# Side-chain changes in a nanobody against a bacterial nucleotidyl transferase domain protein

The starting design is a 125-residue nanobody (VHH), modeled with all three CDRs against a bacterial polymerase nucleotidyl transferase domain-containing protein, possibly just one domain of it. All structures are computed, and every effect on binding is a prediction drawn from them.

Target: MQTAALDLPAEQIAEFCRKWQIQRLWLFGSVLRDDVSPHSDVDVLVEFAPEARWNLLDLAGIEQELSALIGRTVDLVDRQSVEQSDNWIRRQHILATARLWYAAR

Starting design: QVQLVESGGGSVQAGGSLRLSCAASGYSLSDLIAGWFRQAPGKEREGVAALNWGLGKTYYADSVKGRFTVSLDNAKNTVYLQMNSLKPEDTALYYCAANGPYGPPKYGVEGVDYWGQGTQVTVSA

Backbone model:
Amino acid sequence: MQTAALDLPAEQIAEFCRKWQIQRLWLFGSVLRDDVSPHSDVDVLVEFAPEARWNLLDLAGIEQELSALIGRTVDLVDRQSVEQSDNWIRRQHILATARLWYAAR
Amino acid sequence: QVQLVESGGGSVQAGGSLRLSCAASGYSLSDLIAGWFRQAPGKEREGVAALNWGLGKTYYADSVKGRFTVSLDNAKNTVYLQMNSLKPEDTALYYCAANGPYGPPKYGVEGVDYWGQGTQVTVSA
Repeated sequence: MQTAALDLPAEQIAEFCRKWQIQRLWLFGSVLRDDVSPHSDVDVLVEFAPEARWNLLDLAGIEQELSALIGRTVDLVDRQSVEQSDNWIRRQHILATARLWYAAR
Repeated sequence: QVQLVESGGGSVQAGGSLRLSCAASGYSLSDLIAGWFRQAPGKEREGVAALNWGLGKTYYADSVKGRFTVSLDNAKNTVYLQMNSLKPEDTALYYCAANGPYGPPKYGVEGVDYWGQGTQVTVSA
């Protein structure tokens, strides 16, 4: 996947997702706009496999590893947390506008 | 080898505050992802807060957001947990924890590279 601000290494992303049992990744937010700075943070929505039970330190580490992989600061947001959020405006916006980046076979 | 030593636990009434400290030796906490877990009696150990110094980012469990603040004093190689507006349900044994940023994935408490000994926090109604 390419956006105006990113040239994403597809094979490396797939390896990272297999390592961390990620079923799907999406891009959302400012990275999808044509006028985004190449230095802005990248909003990423993640869906982990149902059996994945990553602790808080692991989630921070996953975010750091993905940030290093793509050369941009990543803000990682768990899809399950968004779906369970009381903030229905943010929930609907994220889920309606996110663009699929990776899906496990 | 990394050693983590917690201090600052104690008893406090609901609404009160405590500050926990975790001093590290053997490695710089700024090169690790450091944080706090807690375990209440009869419950599983849960993550409370984490800090990634390299990214300048903090992470919190939903149950403590807005009440707890994690920070690091790099000169003292010490991570802190400031706990405000304490509630009886915050009563637990609090552990300092740290991970290297690129280790192999493991779930739960087995996914933590380094643990402290724990410090007790008791919040009375």

Numbering is sequential along each chain, with no antibody scheme applied. The binder's Ile33, Phe37, Asn99 and Val112 gather around Leu57 on a target helix. In CDR2, Lys57 and Tyr59 engage target Glu63, while Asn52 and Leu55 meet target Gln64. In CDR3, Pro105 and Tyr107 flank target Trp54. Each step alters the template, the best design so far, and is compared with it.

## 1. Binder position 112

With methionine in place of Val112, the design ranks far worse. This CDR3 valine rests against target Leu57, whereas the variant cannot be placed reliably. A longer side chain may crowd the group around that leucine.

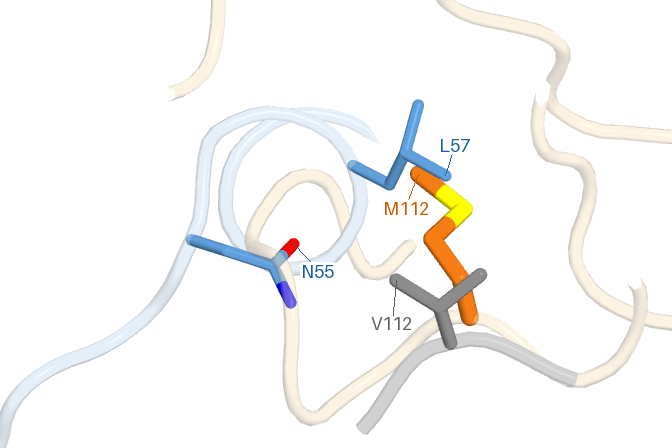
Methionine in place of Val112, overlaid on the earlier pose near target Asn55 and Leu57, with the old side chain gray, the new one orange and target residues blue. In every panel, a dashed line is a polar contact in that particular model; the discussion ignores those that don't recur across predictions.

## 2. Binder position 55

Phenylalanine in place of Leu55 is predicted to bind more weakly. The CDR2 ring keeps leucine's contact with target Gln64 and adds Ser67, Ala68 and Thr73. This largely polar patch may offer an aromatic group little reward.

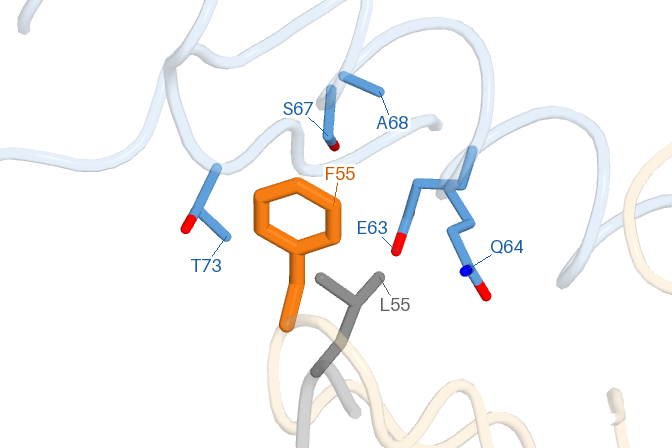
Phenylalanine in place of Leu55, with target Gln64, Ser67, Ala68 and Thr73.

## 3. Binder positions 35 and 99

Valine in place of Gly35, together with tyrosine in place of Asn99, comes out far behind in the prediction. Gly35 in CDR1 grazes target Leu57, and Asn99 in CDR3 lies against it. No dependable pose emerges, perhaps because both changes add bulk beside the same leucine.

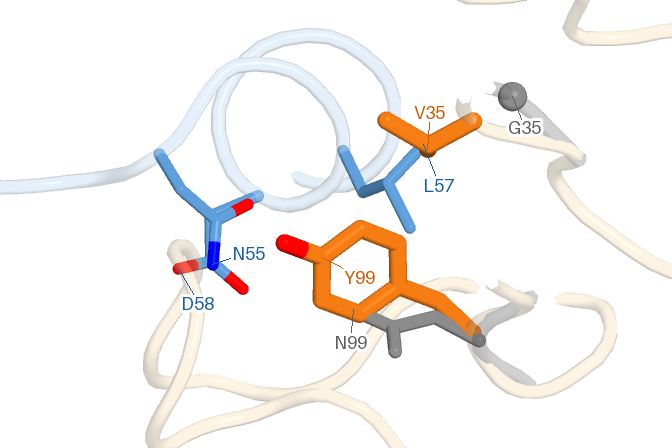
Valine in place of Gly35 and tyrosine in place of Asn99, overlaid on the earlier pose near target Asn55, Leu57 and Asp58.

## 4. Binder positions 106 and 108

For tyrosine in place of Lys106 and asparagine in place of Gly108, the predicted effect is strongly negative. In the template's CDR3, the lysine brushes target Trp54 and Asp58, and the glycine backbone hydrogen-bonds to target Asn55. The variant's placement is uncertain; lost charge or lost backbone freedom could be responsible.

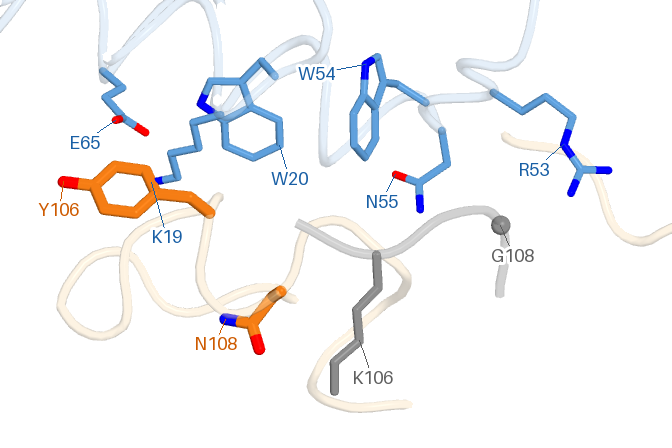
Tyrosine in place of Lys106 and asparagine in place of Gly108, overlaid on the earlier pose near target Trp54 and Asn55.

## 5. Binder positions 50 and 59

A design with glycine in place of Ala50 and leucine in place of Tyr59 ranks much worse. Both original residues touch target Leu56, and the tyrosine also covers Ala60 and hydrogen-bonds to Glu63. The variant finds no reliable pose, plausibly because it sheds both nonpolar surface and a hydrogen-bond donor.

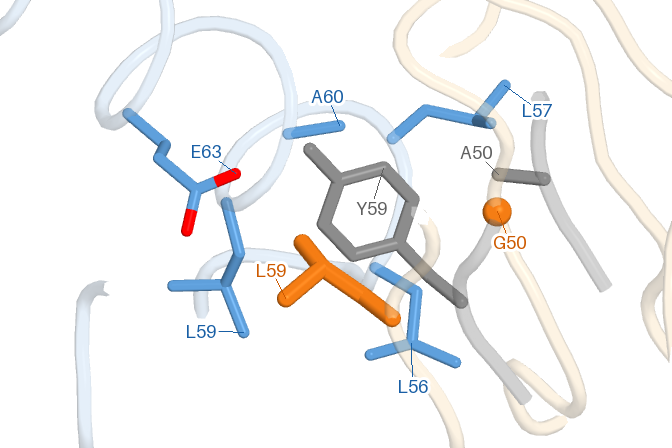
Glycine in place of Ala50 and leucine in place of Tyr59, with target Leu56, Ala60 and Glu63.

## 6. Binder position 101

Glycine in place of Pro101 comes out behind in the prediction. The proline's light contact with target Gly61 and Gln64 disappears, and binder Tyr102 leaves target Glu65. Proline's rigidity may help hold CDR3 in shape.

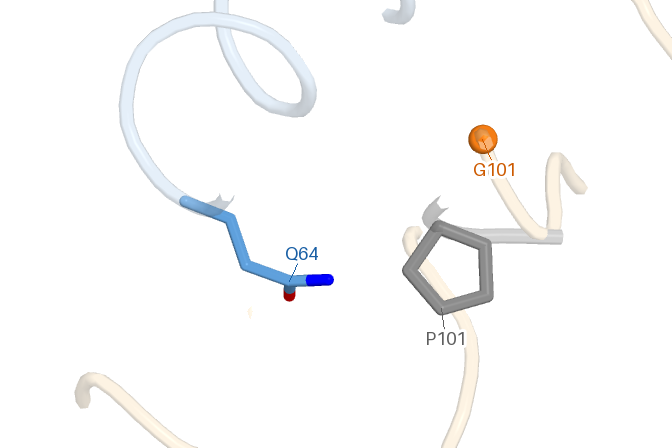
Glycine in place of Pro101, with target Gln64.

## 7. Binder positions 55 and 105

With isoleucine in place of Leu55 and alanine in place of Pro105, the design is predicted to bind far more weakly. The leucine meets target Gln64, and the proline nestles against target Lys19, Trp20 and Trp54. The variant has no trustworthy pose. Proline rings suit aromatic surfaces, so that loss is a plausible cause, though it is not isolated.

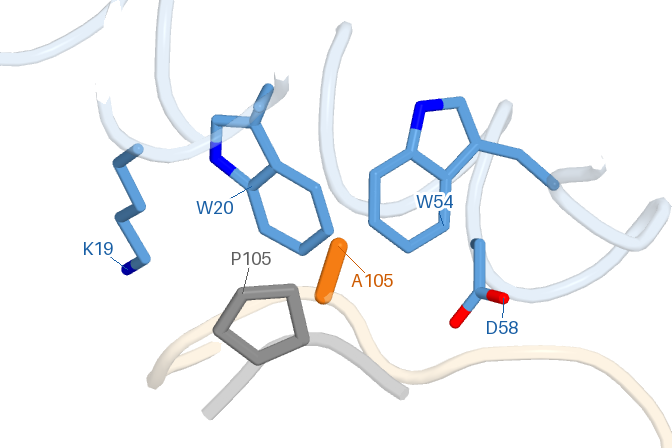
Alanine in place of Pro105, overlaid on the earlier pose near target Lys19, Trp20 and Trp54.

## 8. Binder position 59

Glutamate in place of Tyr59 has a large negative predicted effect. The tyrosine hydrogen-bonds to target Glu63, and the variant cannot be positioned with confidence. Replacing a donor with a negative charge probably repels that target carboxylate.

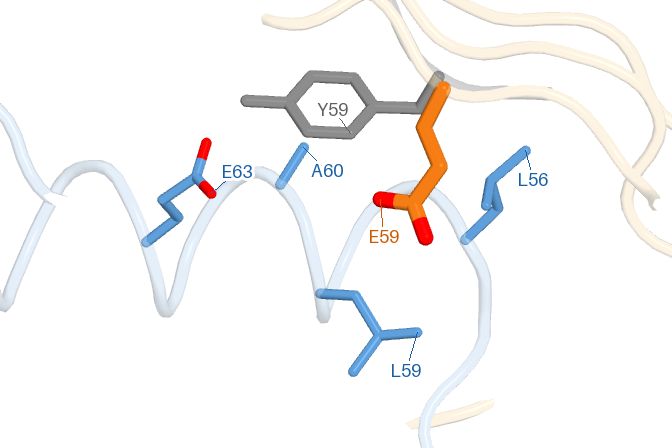
Glutamate in place of Tyr59, overlaid on the earlier pose near target Leu56, Ala60 and Glu63.

## 9. Binder positions 55 and 57

Arginine in place of both Leu55 and Lys57 ranks about level with the template. Arg57 keeps the salt bridges to target Glu63 and Asp75 but loses the hydrogen bond to the Val74 backbone. Arg55 leaves target Gln64 and only skims Thr73. The preserved charge pairing may explain the tolerance. The starting design remains the template.

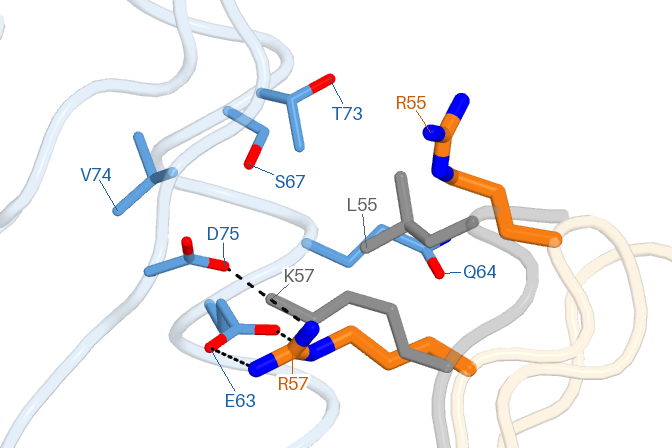
Arginine in place of Leu55 and Lys57, with target Glu63, Gln64, Thr73 and Asp75.

## 10. Binder position 100

With phenylalanine in place of Gly100, the design is predicted to bind much more tightly. Neither residue touches the target consistently, so the effect is presumably indirect, perhaps through the shape of CDR3. Binder Tyr102 gains target Ala68, and the binder's Gly103 backbone hydrogen-bonds to target Lys19, while binder Gly108 releases target Asn55. This design becomes the template.

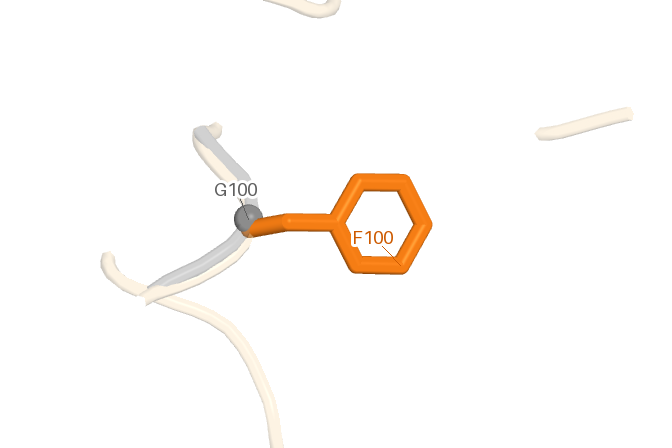
Phenylalanine in place of Gly100, with no target residue close enough to draw.

## 11. Binder positions 59 and 106

Valine in place of Tyr59, combined with leucine in place of Lys106, ranks far worse. Valine touches target Leu56 and Ala60 but no longer Glu63, and binder Lys57 loses its salt bridge to that glutamate and its bond to the target Val74 backbone. Leu106, like the lysine, only brushes target Trp54 and Asp58. Leaving Glu63 without these partners may be costly, although position 106 could also contribute.

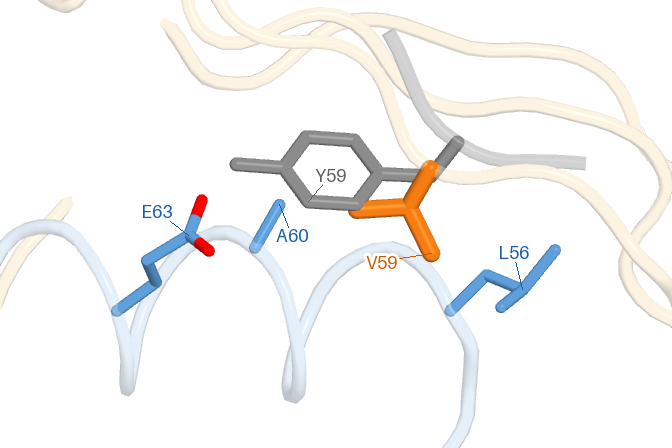
Valine in place of Tyr59, with target Leu56, Ala60 and Glu63.

## 12. Binder position 98

The predicted effect of leucine in place of Ala98 is strongly negative. Both make only marginal contact with target Leu57. Binder Gly108 regains target Asn55 while binder Tyr102 loses target Ala68, suggesting that bulk at the base of CDR3 shifts the loop.

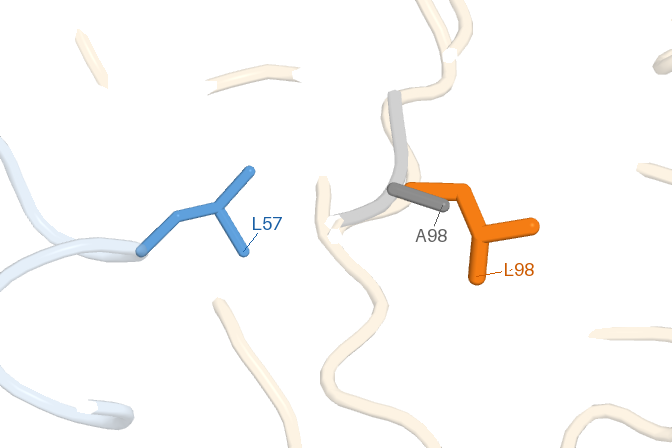
Leucine in place of Ala98, with target Leu57.

## 13. Binder position 111

Arginine in place of Gly111 comes out far behind in the prediction. This CDR3 glycine lies just within reach of target Asp58, a potential partner for arginine, yet no credible pose results. The loop may need glycine's small size or flexibility here.

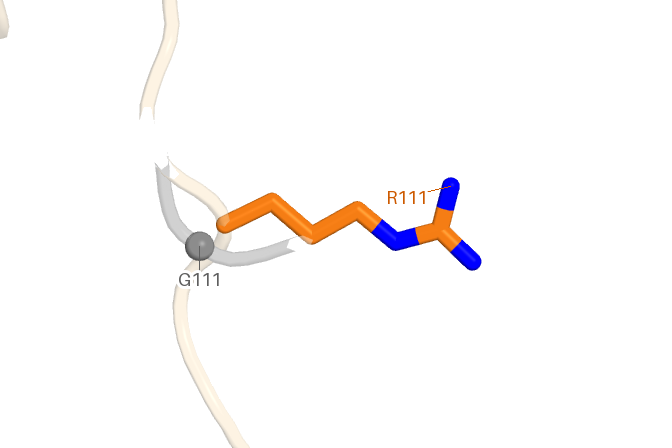
Arginine in place of Gly111, overlaid on the earlier pose, with no target residue close enough to draw.

## 14. Binder position 97

With proline in place of Ala97, the design ranks much worse. The alanine only grazes target Leu57, and the variant's placement is unresolved. Proline lacks a backbone amide hydrogen and may disrupt the strand entering CDR3.

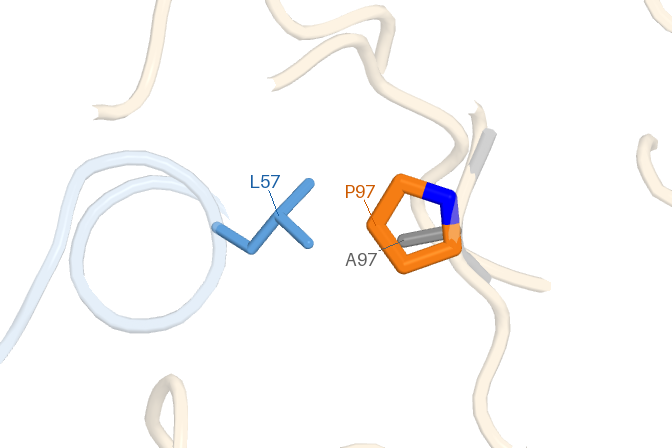
Proline in place of Ala97, with target Leu57.

## 15. Binder positions 59 and 107

A design with arginine in place of Tyr59 and methionine in place of Tyr107 is predicted to bind more tightly. On the target, Arg59 turns the hydrogen bond with Glu63 into a salt bridge, lies along Leu59 and Ala60, and hydrogen-bonds to the Leu76 backbone. Binder Lys57 trades its bonds with target Glu63 and Val74 for a salt bridge to Asp41. Met107 stays against target Ala52, Arg53 and Trp54 but loses the hydrogen bond to Gln21.

Better charge pairing is a plausible explanation, though neither change is tested alone. Both join Phe100 in the template.

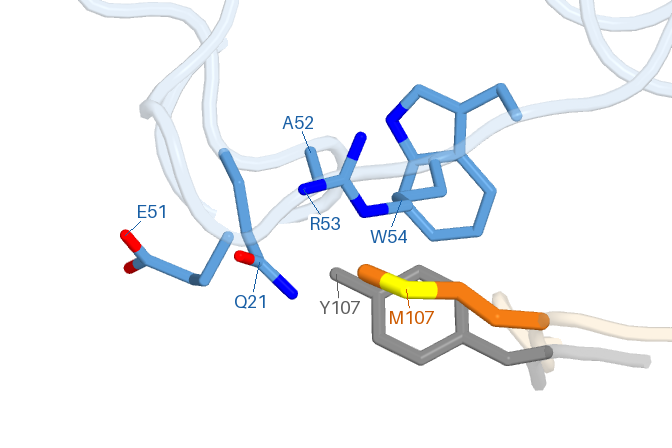
Methionine in place of Tyr107, with target Gln21, Ala52, Arg53 and Trp54.

## 16. Binder position 103

Tyrosine in place of Gly103 has a large negative predicted effect. The ring, like the glycine, scarcely meets target Lys19 and Trp20. As in step 12, binder Tyr102 loses target Ala68 and binder Gly108 regains target Asn55, again suggesting a displaced loop.

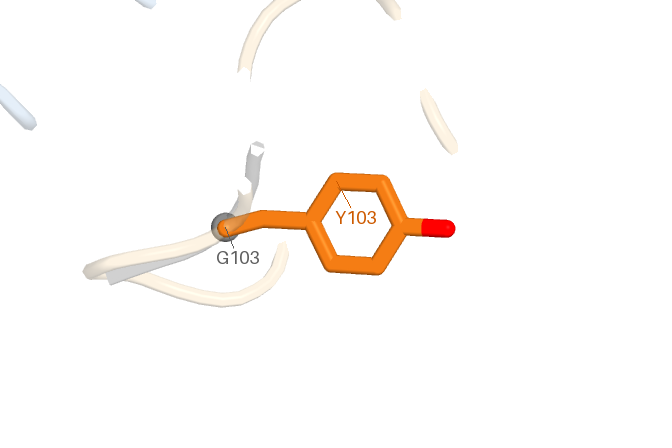
Tyrosine in place of Gly103, with no target residue close enough to draw.

## 17. Binder positions 102 and 103

With arginine in place of Tyr102 and aspartate in place of Gly103, the design ranks worse. Arg102 forms a salt bridge with target Asp58 but abandons the tyrosine's contacts with Glu65 and Ala68. Asp103 only brushes target Lys19. The new ion pair apparently fails to offset losing the ring, the glycine or both.

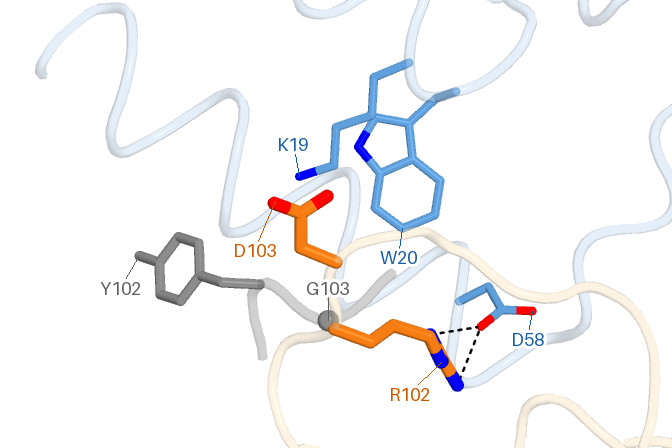
Arginine in place of Tyr102 and aspartate in place of Gly103, with the old binder overlaid on the new pose near target Lys19, Trp20 and Asp58.

## 18. Binder position 33

Threonine in place of Ile33 is predicted to bind far more weakly. Both touch target Leu57 and Ala60, so the contacts alone do not explain the drop. A smaller, hydroxyl-bearing side chain probably suits this nonpolar patch less well.

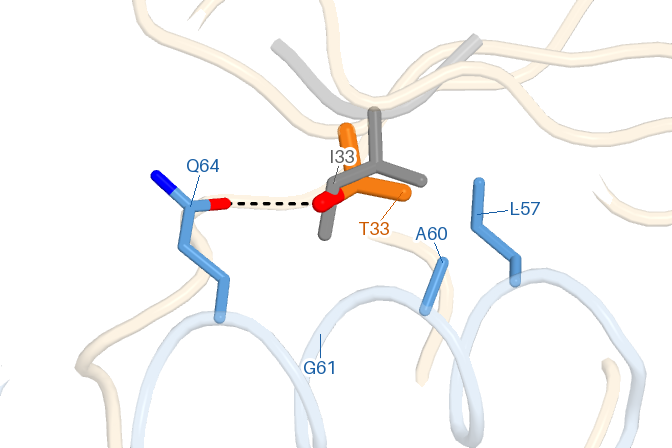
Threonine in place of Ile33, with target Leu57, Ala60, Gly61 and Gln64.

## The final design

The best design is that of step 15, carrying Arg59, Phe100 and Met107. It ranks far better than the start, and its interface is predicted with confidence.

Final design: QVQLVESGGGSVQAGGSLRLSCAASGYSLSDLIAGWFRQAPGKEREGVAALNWGLGKTRYADSVKGRFTVSLDNAKNTVYLQMNSLKPEDTALYYCAANFPYGPPKMGVEGVDYWGQGTQVTVSA

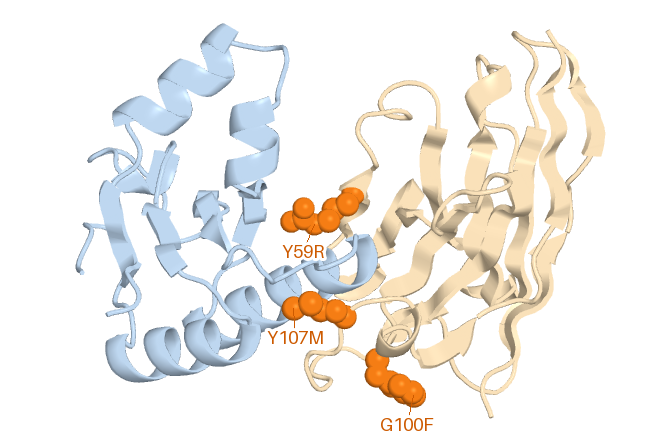
The final complex, with the target pale blue, the binder pale orange and the changed side chains as orange spheres.

## What the predictions favor

Around target Leu56, Leu57 and Ala60, the predictions favor a close, mostly nonpolar fit from binder Ile33, Phe37, Ala50 and Asn99. Polarity at position 33 and added bulk at 98 or 112 fare poorly.

The target's acidic patch of Asp41, Glu63 and Asp75 suits a basic residue at binder position 57 and a long hydrogen-bond donor at 59, arginine in the best design. Every variant with an acidic or aliphatic residue at 59 falls far behind. Nearby, binder Asn52 and Leu55 meet target Gln64, and an aromatic ring at 55 is disfavored.

In CDR3, the favored arrangement sets Pro105 against target Trp20 and Trp54, Met107 along target residues 52 to 54, and Tyr102 on target Glu65 and Ala68. Loop shape appears to matter alongside direct contact: the predictions favor Phe100, keeping Pro101, Gly103 and Gly111, and avoiding proline at 97.